A tryptophan lies exposed on a strand of this target, a DNA-binding protein from Archaea, with two phenylalanines nearby and lysines and arginines scattered around the edges. The binder is a helical miniprotein of 82 residues. All structures and binding effects described here come from computation, not measurement.

Target sequence: MKIEELKPRDTVDYLKGTIVDKQSPRKVETRNGRTLEVATATLEDETGTIPFTLWGKSIEEVKVGDVVEIKDAFINEFQGEPQLTLGKRGSMKVV

Starting binder: SEEALAEIAVETFARMVKSGYSFKEINAFLMSLSDRALERVAEFAIENDEYESMFTNLFKIAELGAPNALDKLVDYFNKKFD

Co-folded model of the target and the binder:
Amino acid sequence: MKIEELKPRDTVDYLKGTIVDKQSPRKVETRNGRTLEVATATLEDETGTIPFTLWGKSIEEVKVGDVVEIKDAFINEFQGEPQLTLGKRGSMKVV
Amino acid sequence: SEEALAEIAVETFARMVKSGYSFKEINAFLMSLSDRALERVAEFAIENDEYESMFTNLFKIAELGAPNALDKLVDYFNKKFD
């Protein structure tokens, strides 16, 4: 699939693109002492861009300029912005 | 009761998703929920594959002021990405 084809509620079996931006991580700390870092990246292919949320250690695994393969993802929308999100079995791999 | 309201919230969430409500409509509903109800919705979504597209939105909403719901979602994401 190509980014321009993606619409809210779409399932995405496979997508390949380049990380063209990665925002500074924010740290989430729970009352029970668990922590999680979250960062928003921008994924680009020849047809467009889409925000992609990175979680935990995956943030350190990619840098701007990396090409990634994403499997088993979904398109959702928050505050008018479509975004790519990994499903339960979803994965990202730097190629 | 709080438990009855939480059960109704889960049923409403599930119905909205299956009926094809927009993410805007579903997010507005989720933002109206108490922490307890949102926690129950998060648990339901974690346990049922049909709702996994909502995980990021549930997380962002829980960050706004639902600490018990947030605990559940942080545990989920840590388990998946650690």
């Amino acid at each position: 699939m190509k980014i321009e084809e993606l619409k809210p509620r779409d399932t995405v079996d496979y997508l390949k693109g380049t990380i063209v931006d990665k925002q500074s991580p924010r740290k989430v700390e729970t009352r029970n002492g668990r922590t999680l870092e979250v960062a928003t990246a921008t994924l680009e292919d020849e047809t467009g861009t889409i925000p992609f949320t990175l979680w935990g250690k995956s943030i350190e695994e990619v840098k701007v300029g990396d090409v990634v393969e994403i499997k088993d993802a979904f398109i959702n929308e928050f505050q008018g912005e479509p975004q790519l999100t990994l499903g339960k079995r979803g994965s990202m791999k730097v190629v | 009761s709080e438990e009855a309201l939480a059960e109704i919230a889960v049923e409403t969430f599930a119905r909205m998703v299956k009926s094809g409500y927009s993410f805007k409509e579903i997010n507005a509903f989720l933002m109206s929920l108490s922490d307890r109800a949102l926690e129950r919705v998060a648990e339901f979504a974690i346990e049922n594959d049909e709702y996994e597209s909502m995980f990021t939105n549930l997380f962002k909403i829980a960050e706004l002021g639902a600490p018990n719901a947030l605990d559940k979602l942080v545990d989920y994401f840590n388990k998946k990405f650690d």

Every replacement is made in the binder, on top of the running best.

## Trial 1: Positions 27, 63, 77 and 82

Changing asparagine 27 to threonine, glutamate 63 to lysine, phenylalanine 77 to leucine and aspartate 82 to glutamate is likely very detrimental to binding. The variant has no reliable placement on the target. Glu63 pairs with target Arg26, which a lysine could repel, and Phe77 rests on target Leu36 and Trp55. Either loss might matter, as might Asn27's hydrogen bond to the target backbone.

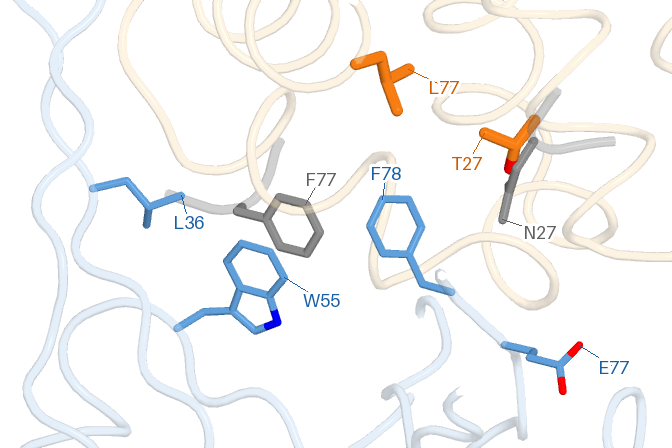
Phenylalanine 77 to leucine and asparagine 27 to threonine, overlaid on the earlier pose near target Leu36, Trp55 and Glu77, with old side chains gray, new ones orange and target residues blue. In every panel, a dashed line is a polar contact in that particular model; only those that persist from model to model count as bonds in the text.

## Trial 2: Positions 20, 23, 61 and 63

With glycine 20 to lysine, phenylalanine 23 to leucine, isoleucine 61 to tryptophan and glutamate 63 to lysine, one would expect much weaker binding. No dependable complex emerges. The charge reversal facing target Arg26 recurs, while Phe23 and Ile61, which lie against target Pro8 and Phe78 respectively, both change size. The causes cannot be separated.

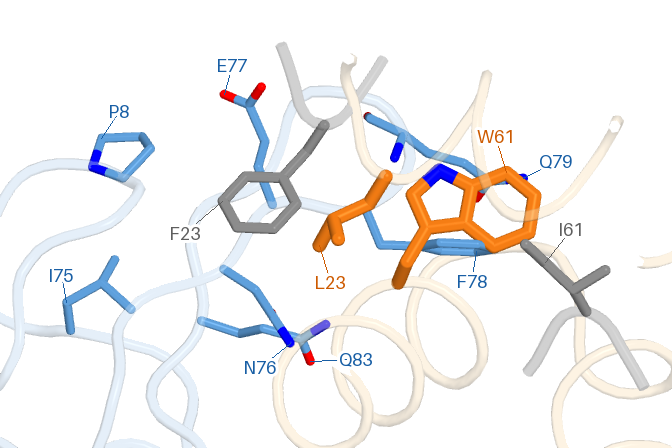
Phenylalanine 23 to leucine and isoleucine 61 to tryptophan, overlaid on the earlier pose near target Pro8, Asn76 and Phe78.

## Trial 3: Positions 57 and 59

Swap asparagine 57 to phenylalanine and phenylalanine 59 to tryptophan, and the predicted binder ends up far weaker. Its position becomes uncertain. Asn57 hydrogen-bonds to target Gln83 and the Glu77 backbone, which a phenyl ring cannot do. Phe59 sits among target Val28, Leu36, Val38 and Trp55, where tryptophan may be too bulky.

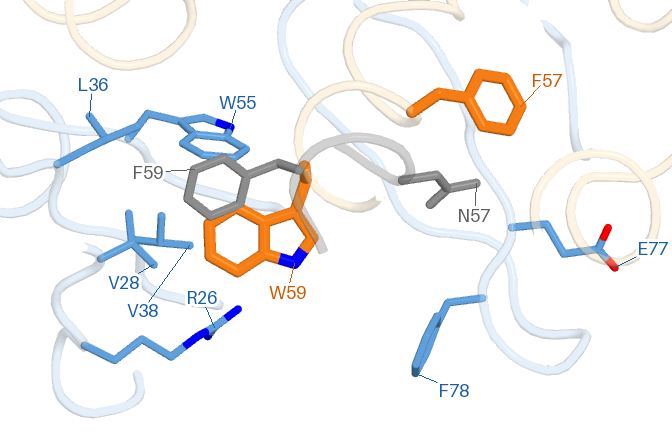
Phenylalanine 59 to tryptophan and asparagine 57 to phenylalanine, with target Val28, Leu36, Trp55 and Glu77.

## Trial 4: Positions 23 and 49

Once phenylalanine 23 to leucine and aspartate 49 to tryptophan are made, the modelled interaction is badly undermined. Tryptophan cannot keep Asp49's salt bridge to target Lys88, and leucine may cover less of target Pro8, Arg9, Asn76 and Glu77. Without a trustworthy structure, both remain suspects.

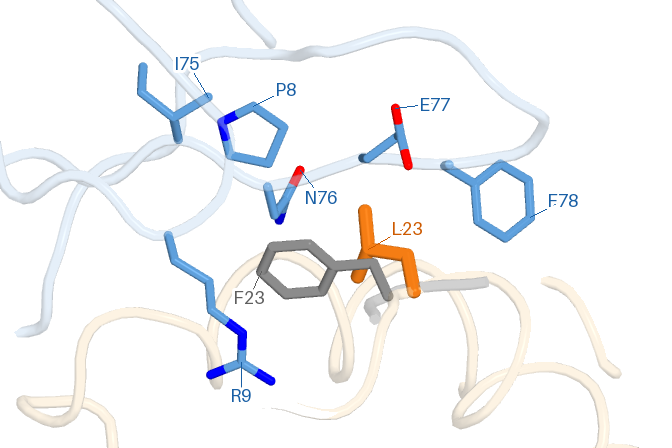
Phenylalanine 23 to leucine, overlaid on the earlier pose near target Pro8, Arg9, Asn76 and Glu77.

## Trial 5: Position 80

For lysine 80 to aspartate, the prediction is binding on par with the running best. Lys80's hydrogen bond to the backbone of target Lys88 goes, and aspartate finds no lasting partner. Binder contacts with target Thr85 and Leu86 also lapse, so these interactions appear dispensable here. The starting design stays.

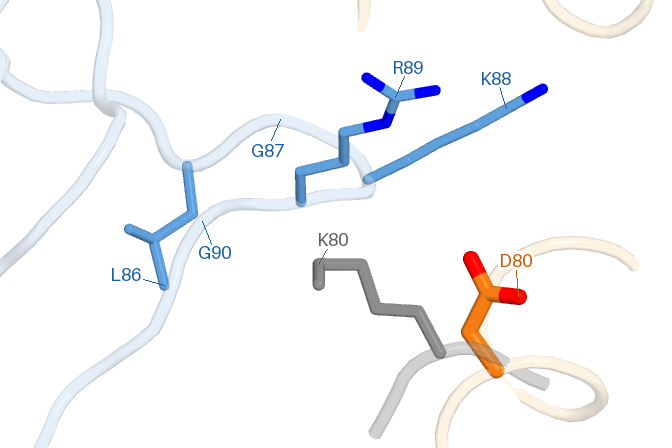
Lysine 80 to aspartate, beside the target stretch from Leu86 to Gly90.

## Trial 6: Position 59

Phenylalanine 59 to leucine is likely to be highly detrimental to binding. This replacement alone leaves the binder without a credible docking position. Leucine is still hydrophobic, but it probably cannot span target Val28, Leu36, Val38 and Trp55 as the flat ring does.

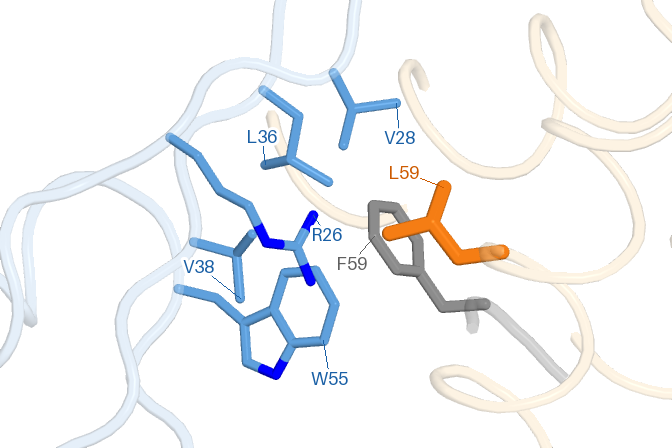
Phenylalanine 59 to leucine, with target Val28, Leu36, Val38 and Trp55.

## Trial 7: Positions 23 and 71

One would expect a variant with phenylalanine 23 to leucine and aspartate 71 to glutamate to bind far more weakly. Again the complex is unresolved. Asp71 only grazes the target from Thr30 to Asn32, so losing Phe23's broad contact is the likelier cause.

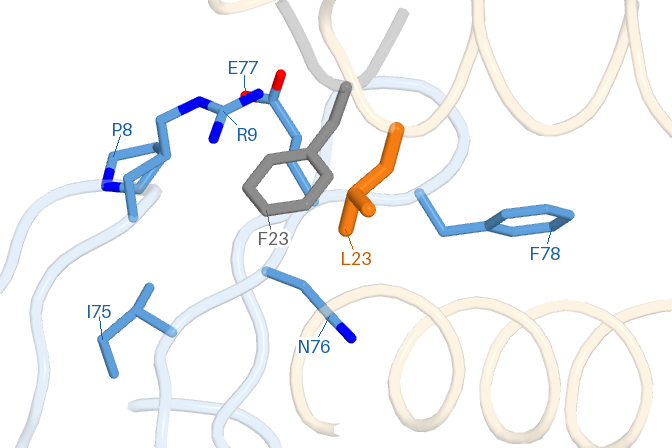
Phenylalanine 23 to leucine, overlaid on the earlier pose by target Pro8, Arg9 and Asn76.

## Trial 8: Positions 52 and 71

Swap glutamate 52 to glutamine and aspartate 71 to glutamate, and the binder comes out stronger in the prediction. Gln52 keeps the old contacts with target Phe74, Gly87 and Lys88. Glu71, one carbon longer, now settles against target Thr30 and Asn32, and binder Lys80 leans on target Lys88. Extra reach may help, though neither replacement is tested alone. Both enter the running best, which also deepens suspicion of Leu23 in trial 7.

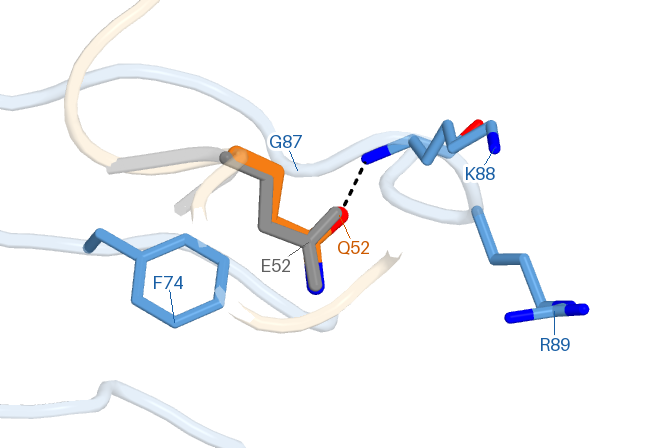
Glutamate 52 to glutamine, with target Phe74, Gly87 and Lys88.

## Trial 9: Positions 49, 59, 71 and 77

With aspartate 49 to lysine, phenylalanine 59 to tyrosine, glutamate 71 to glutamine and phenylalanine 77 to tyrosine, the computed interaction is severely weakened. No convincing arrangement is found. Lysine replaces an acid that now pairs with target Lys88 and Arg89, and two hydroxyls are added to rings facing a hydrophobic patch. Either could be costly.

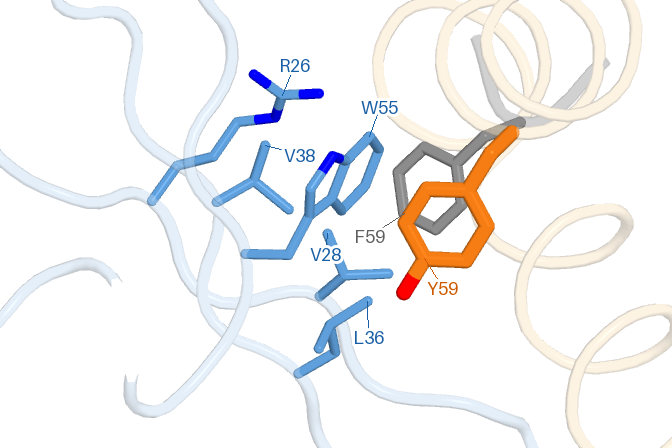
Phenylalanine 59 to tyrosine, overlaid on the earlier pose among target Val28, Leu36, Val38 and Trp55.

## Trial 10: Position 54

Methionine 54 to tyrosine gives a binder likely level with the running best. Methionine has no consistent target contact, and tyrosine merely brushes target Arg9, which loses a hydrogen bond to binder Val17's backbone. The position seems peripheral, and methionine stays.

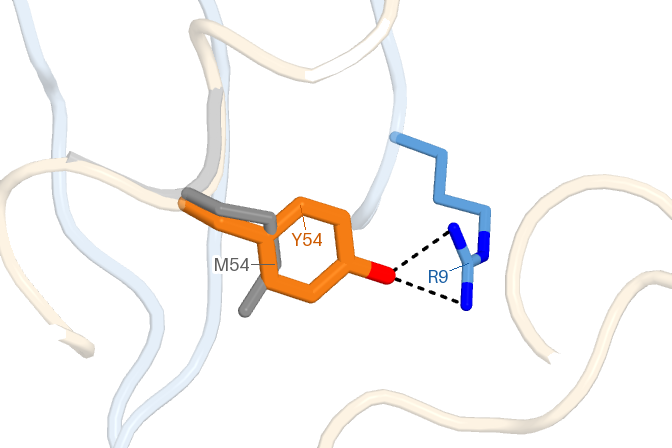
Methionine 54 to tyrosine, near target Arg9.

## Trial 11: Positions 17, 26, 75 and 78

Together, valine 17 to glutamate, isoleucine 26 to glutamate, aspartate 75 to tryptophan and asparagine 78 to methionine are likely very damaging to binding. The binding mode is left in doubt. The replacements remove the side chains that form a salt bridge to target Arg34 and a hydrogen bond to the target Thr35 backbone. Charging two hydrophobic positions might also unsettle the binder's fold.

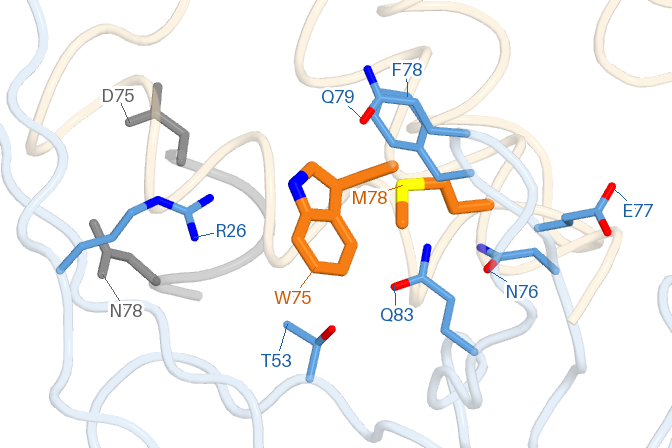
Asparagine 78 to methionine and aspartate 75 to tryptophan, overlaid on the earlier pose, with target Arg26, Thr53 and Phe78 among those drawn.

## Trial 12: Position 55

One would expect the phenylalanine 55 to tyrosine variant to bind more tightly. Binder Phe55 hardly reaches target Lys88, whereas tyrosine lies against it. The added hydroxyl plausibly extends the ring's reach and suits a charged neighbour. Tyr55 joins the running best.

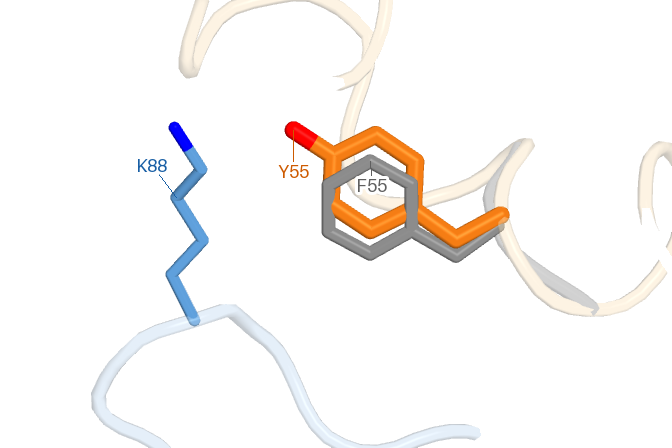
Phenylalanine 55 to tyrosine, beside target Lys88.

## Trial 13: Positions 53 and 76

Swap serine 53 to glutamate and tyrosine 76 to glutamine, and the result is a weaker predicted binder. Glu53 gains a salt bridge to target Arg9, but Gln76 gives up most of the tyrosine's contact with target Lys88. Hydrogen bonds from binder Ile46 to target Lys88 and binder Asn57 to target Gln83 also vanish. The losses apparently outweigh the new charge pair.

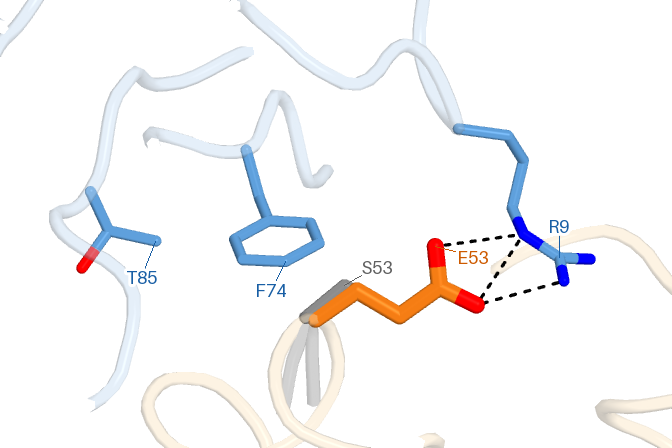
Serine 53 to glutamate, with target Arg9, Phe74 and Thr85.

## Trial 14: Positions 27, 53, 56 and 60

Once asparagine 27 to aspartate, serine 53 to phenylalanine, threonine 56 to proline and lysine 60 to tyrosine are made, the modelled interaction is strengthened.

Asp27 trades a hydrogen bond to the target backbone for contact with target Phe78. Phe53 loses a backbone hydrogen bond but covers target Arg9 as well as Phe74. Pro56 gives up threonine's bond to target Thr85, yet nestles among Trp55, Phe74, Asn76 and Thr85. Tyr60 keeps lysine's contacts with target Phe78 and Gln83 and adds Trp55. Nearby, binder Asn57 switches a hydrogen bond from target Gln83 to Asn76.

Fuller coverage of the target's aromatic rings may explain the gain, though no single replacement can claim it. All four are carried forward.

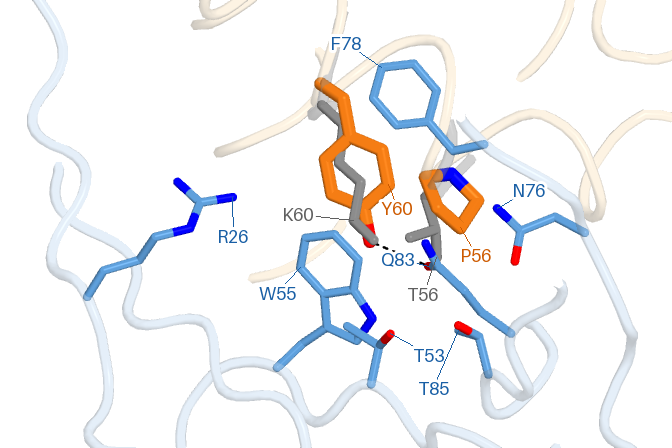
Lysine 60 to tyrosine and threonine 56 to proline, with target Trp55, Asn76, Phe78, Gln83 and Thr85.

## Trial 15: Position 77

For phenylalanine 77 to isoleucine, the forecast is much looser binding. Isoleucine still meets target Leu36 and Trp55, but binder Pro56 loses Trp55 and binder Phe59 loses target Val38. Hydrogen bonds come and go elsewhere. The contacts only partly explain so large a drop, though the ring may help seat its neighbours.

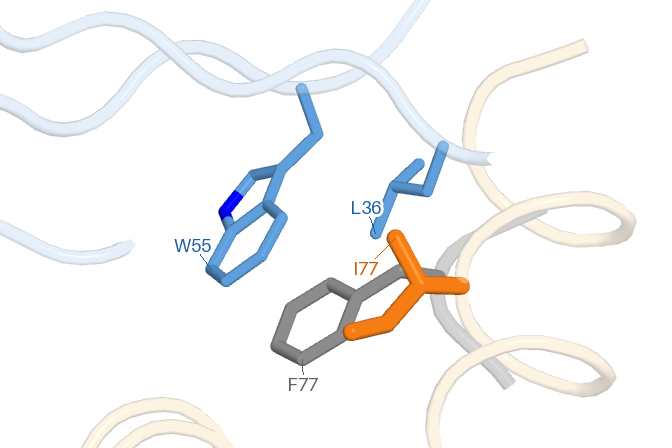
Phenylalanine 77 to isoleucine, against target Leu36 and Trp55.

## Trial 16: Positions 17, 31, 57 and 67

Combining valine 17 to tryptophan, methionine 31 to leucine, asparagine 57 to tyrosine and proline 67 to tyrosine is likely to harm binding greatly. The complex cannot be placed reliably. As in trial 3, a ring displaces Asn57, here bonded to target Asn76 and the Glu77 backbone. Crowding is plausible, but the other replacements, facing target Arg9, Phe78 and Arg31, could contribute.

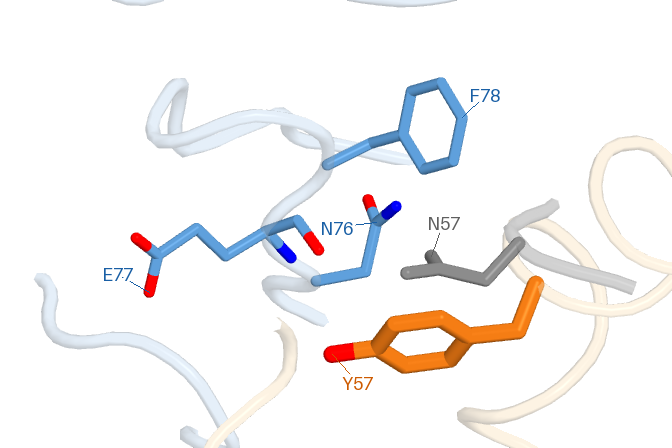
Asparagine 57 to tyrosine, overlaid on the earlier pose near target Asn76, Glu77 and Phe78.

## Trial 17: Positions 56 and 77

With proline 56 to asparagine and phenylalanine 77 to leucine, one would expect far weaker binding. No well-defined complex remains. Both original residues touch target Trp55, so putting a polar group at one and removing the ring at the other may disrupt that shared patch.

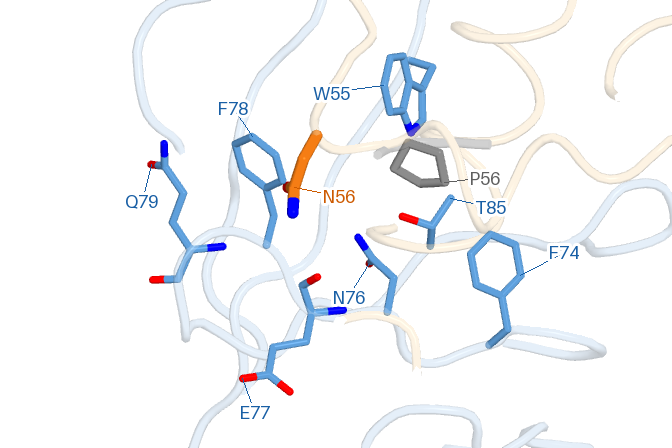
Proline 56 to asparagine, overlaid on the earlier pose among target Trp55, Phe74, Asn76 and Thr85.

## What the predictions favor

The best design comes from trial 14 and carries Asp27, Gln52, Phe53, Tyr55, Pro56, Tyr60 and Glu71. It is predicted to bind far better than the start, with a confidently modelled interface.

Final binder: SEEALAEIAVETFARMVKSGYSFKEIDAFLMSLSDRALERVAEFAIENDEYQFMYPNLFYIAELGAPNALEKLVDYFNKKFD

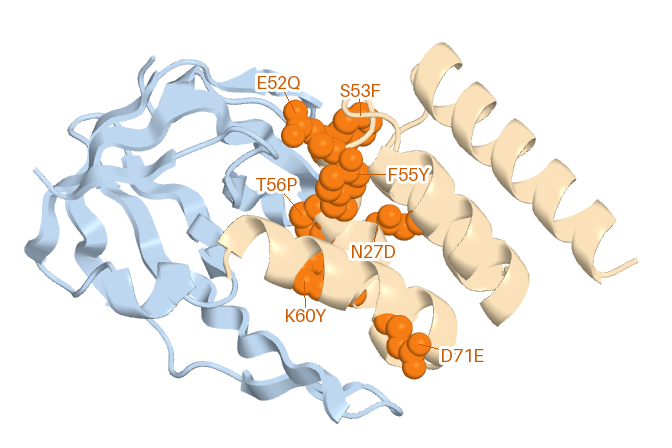
The whole final complex, with the target pale blue, the binder pale orange and side chains that differ from the start as orange spheres.

The predictions favor rings around target Trp55 and its hydrophobic neighbours. The clearest cases are phenylalanines at binder positions 59 and 77, where a single aliphatic replacement is very costly. Phe23, over target Pro8 and Arg9, also looks important, although it is never changed alone. Phe53, Pro56 and Tyr60, favored as a group with Asp27, spread coverage across target Phe74, Trp55 and Phe78, while a compact, polar Asn57 supplies hydrogen bonds.

At the basic rim, the predictions favor tyrosine at binder position 55 beside target Lys88 and, less certainly, at 76. The best design also has Gln52 by that lysine and Glu71 reaching target Thr30 and Asn32. It keeps Asp49 facing target Lys88 and Arg89, Glu63 facing Arg26 and Asp75 facing Arg34.

The changes to avoid are shrinking the central phenylalanines and, on the evidence of combined replacements only, removing those three acids or putting a bulky ring at binder position 57.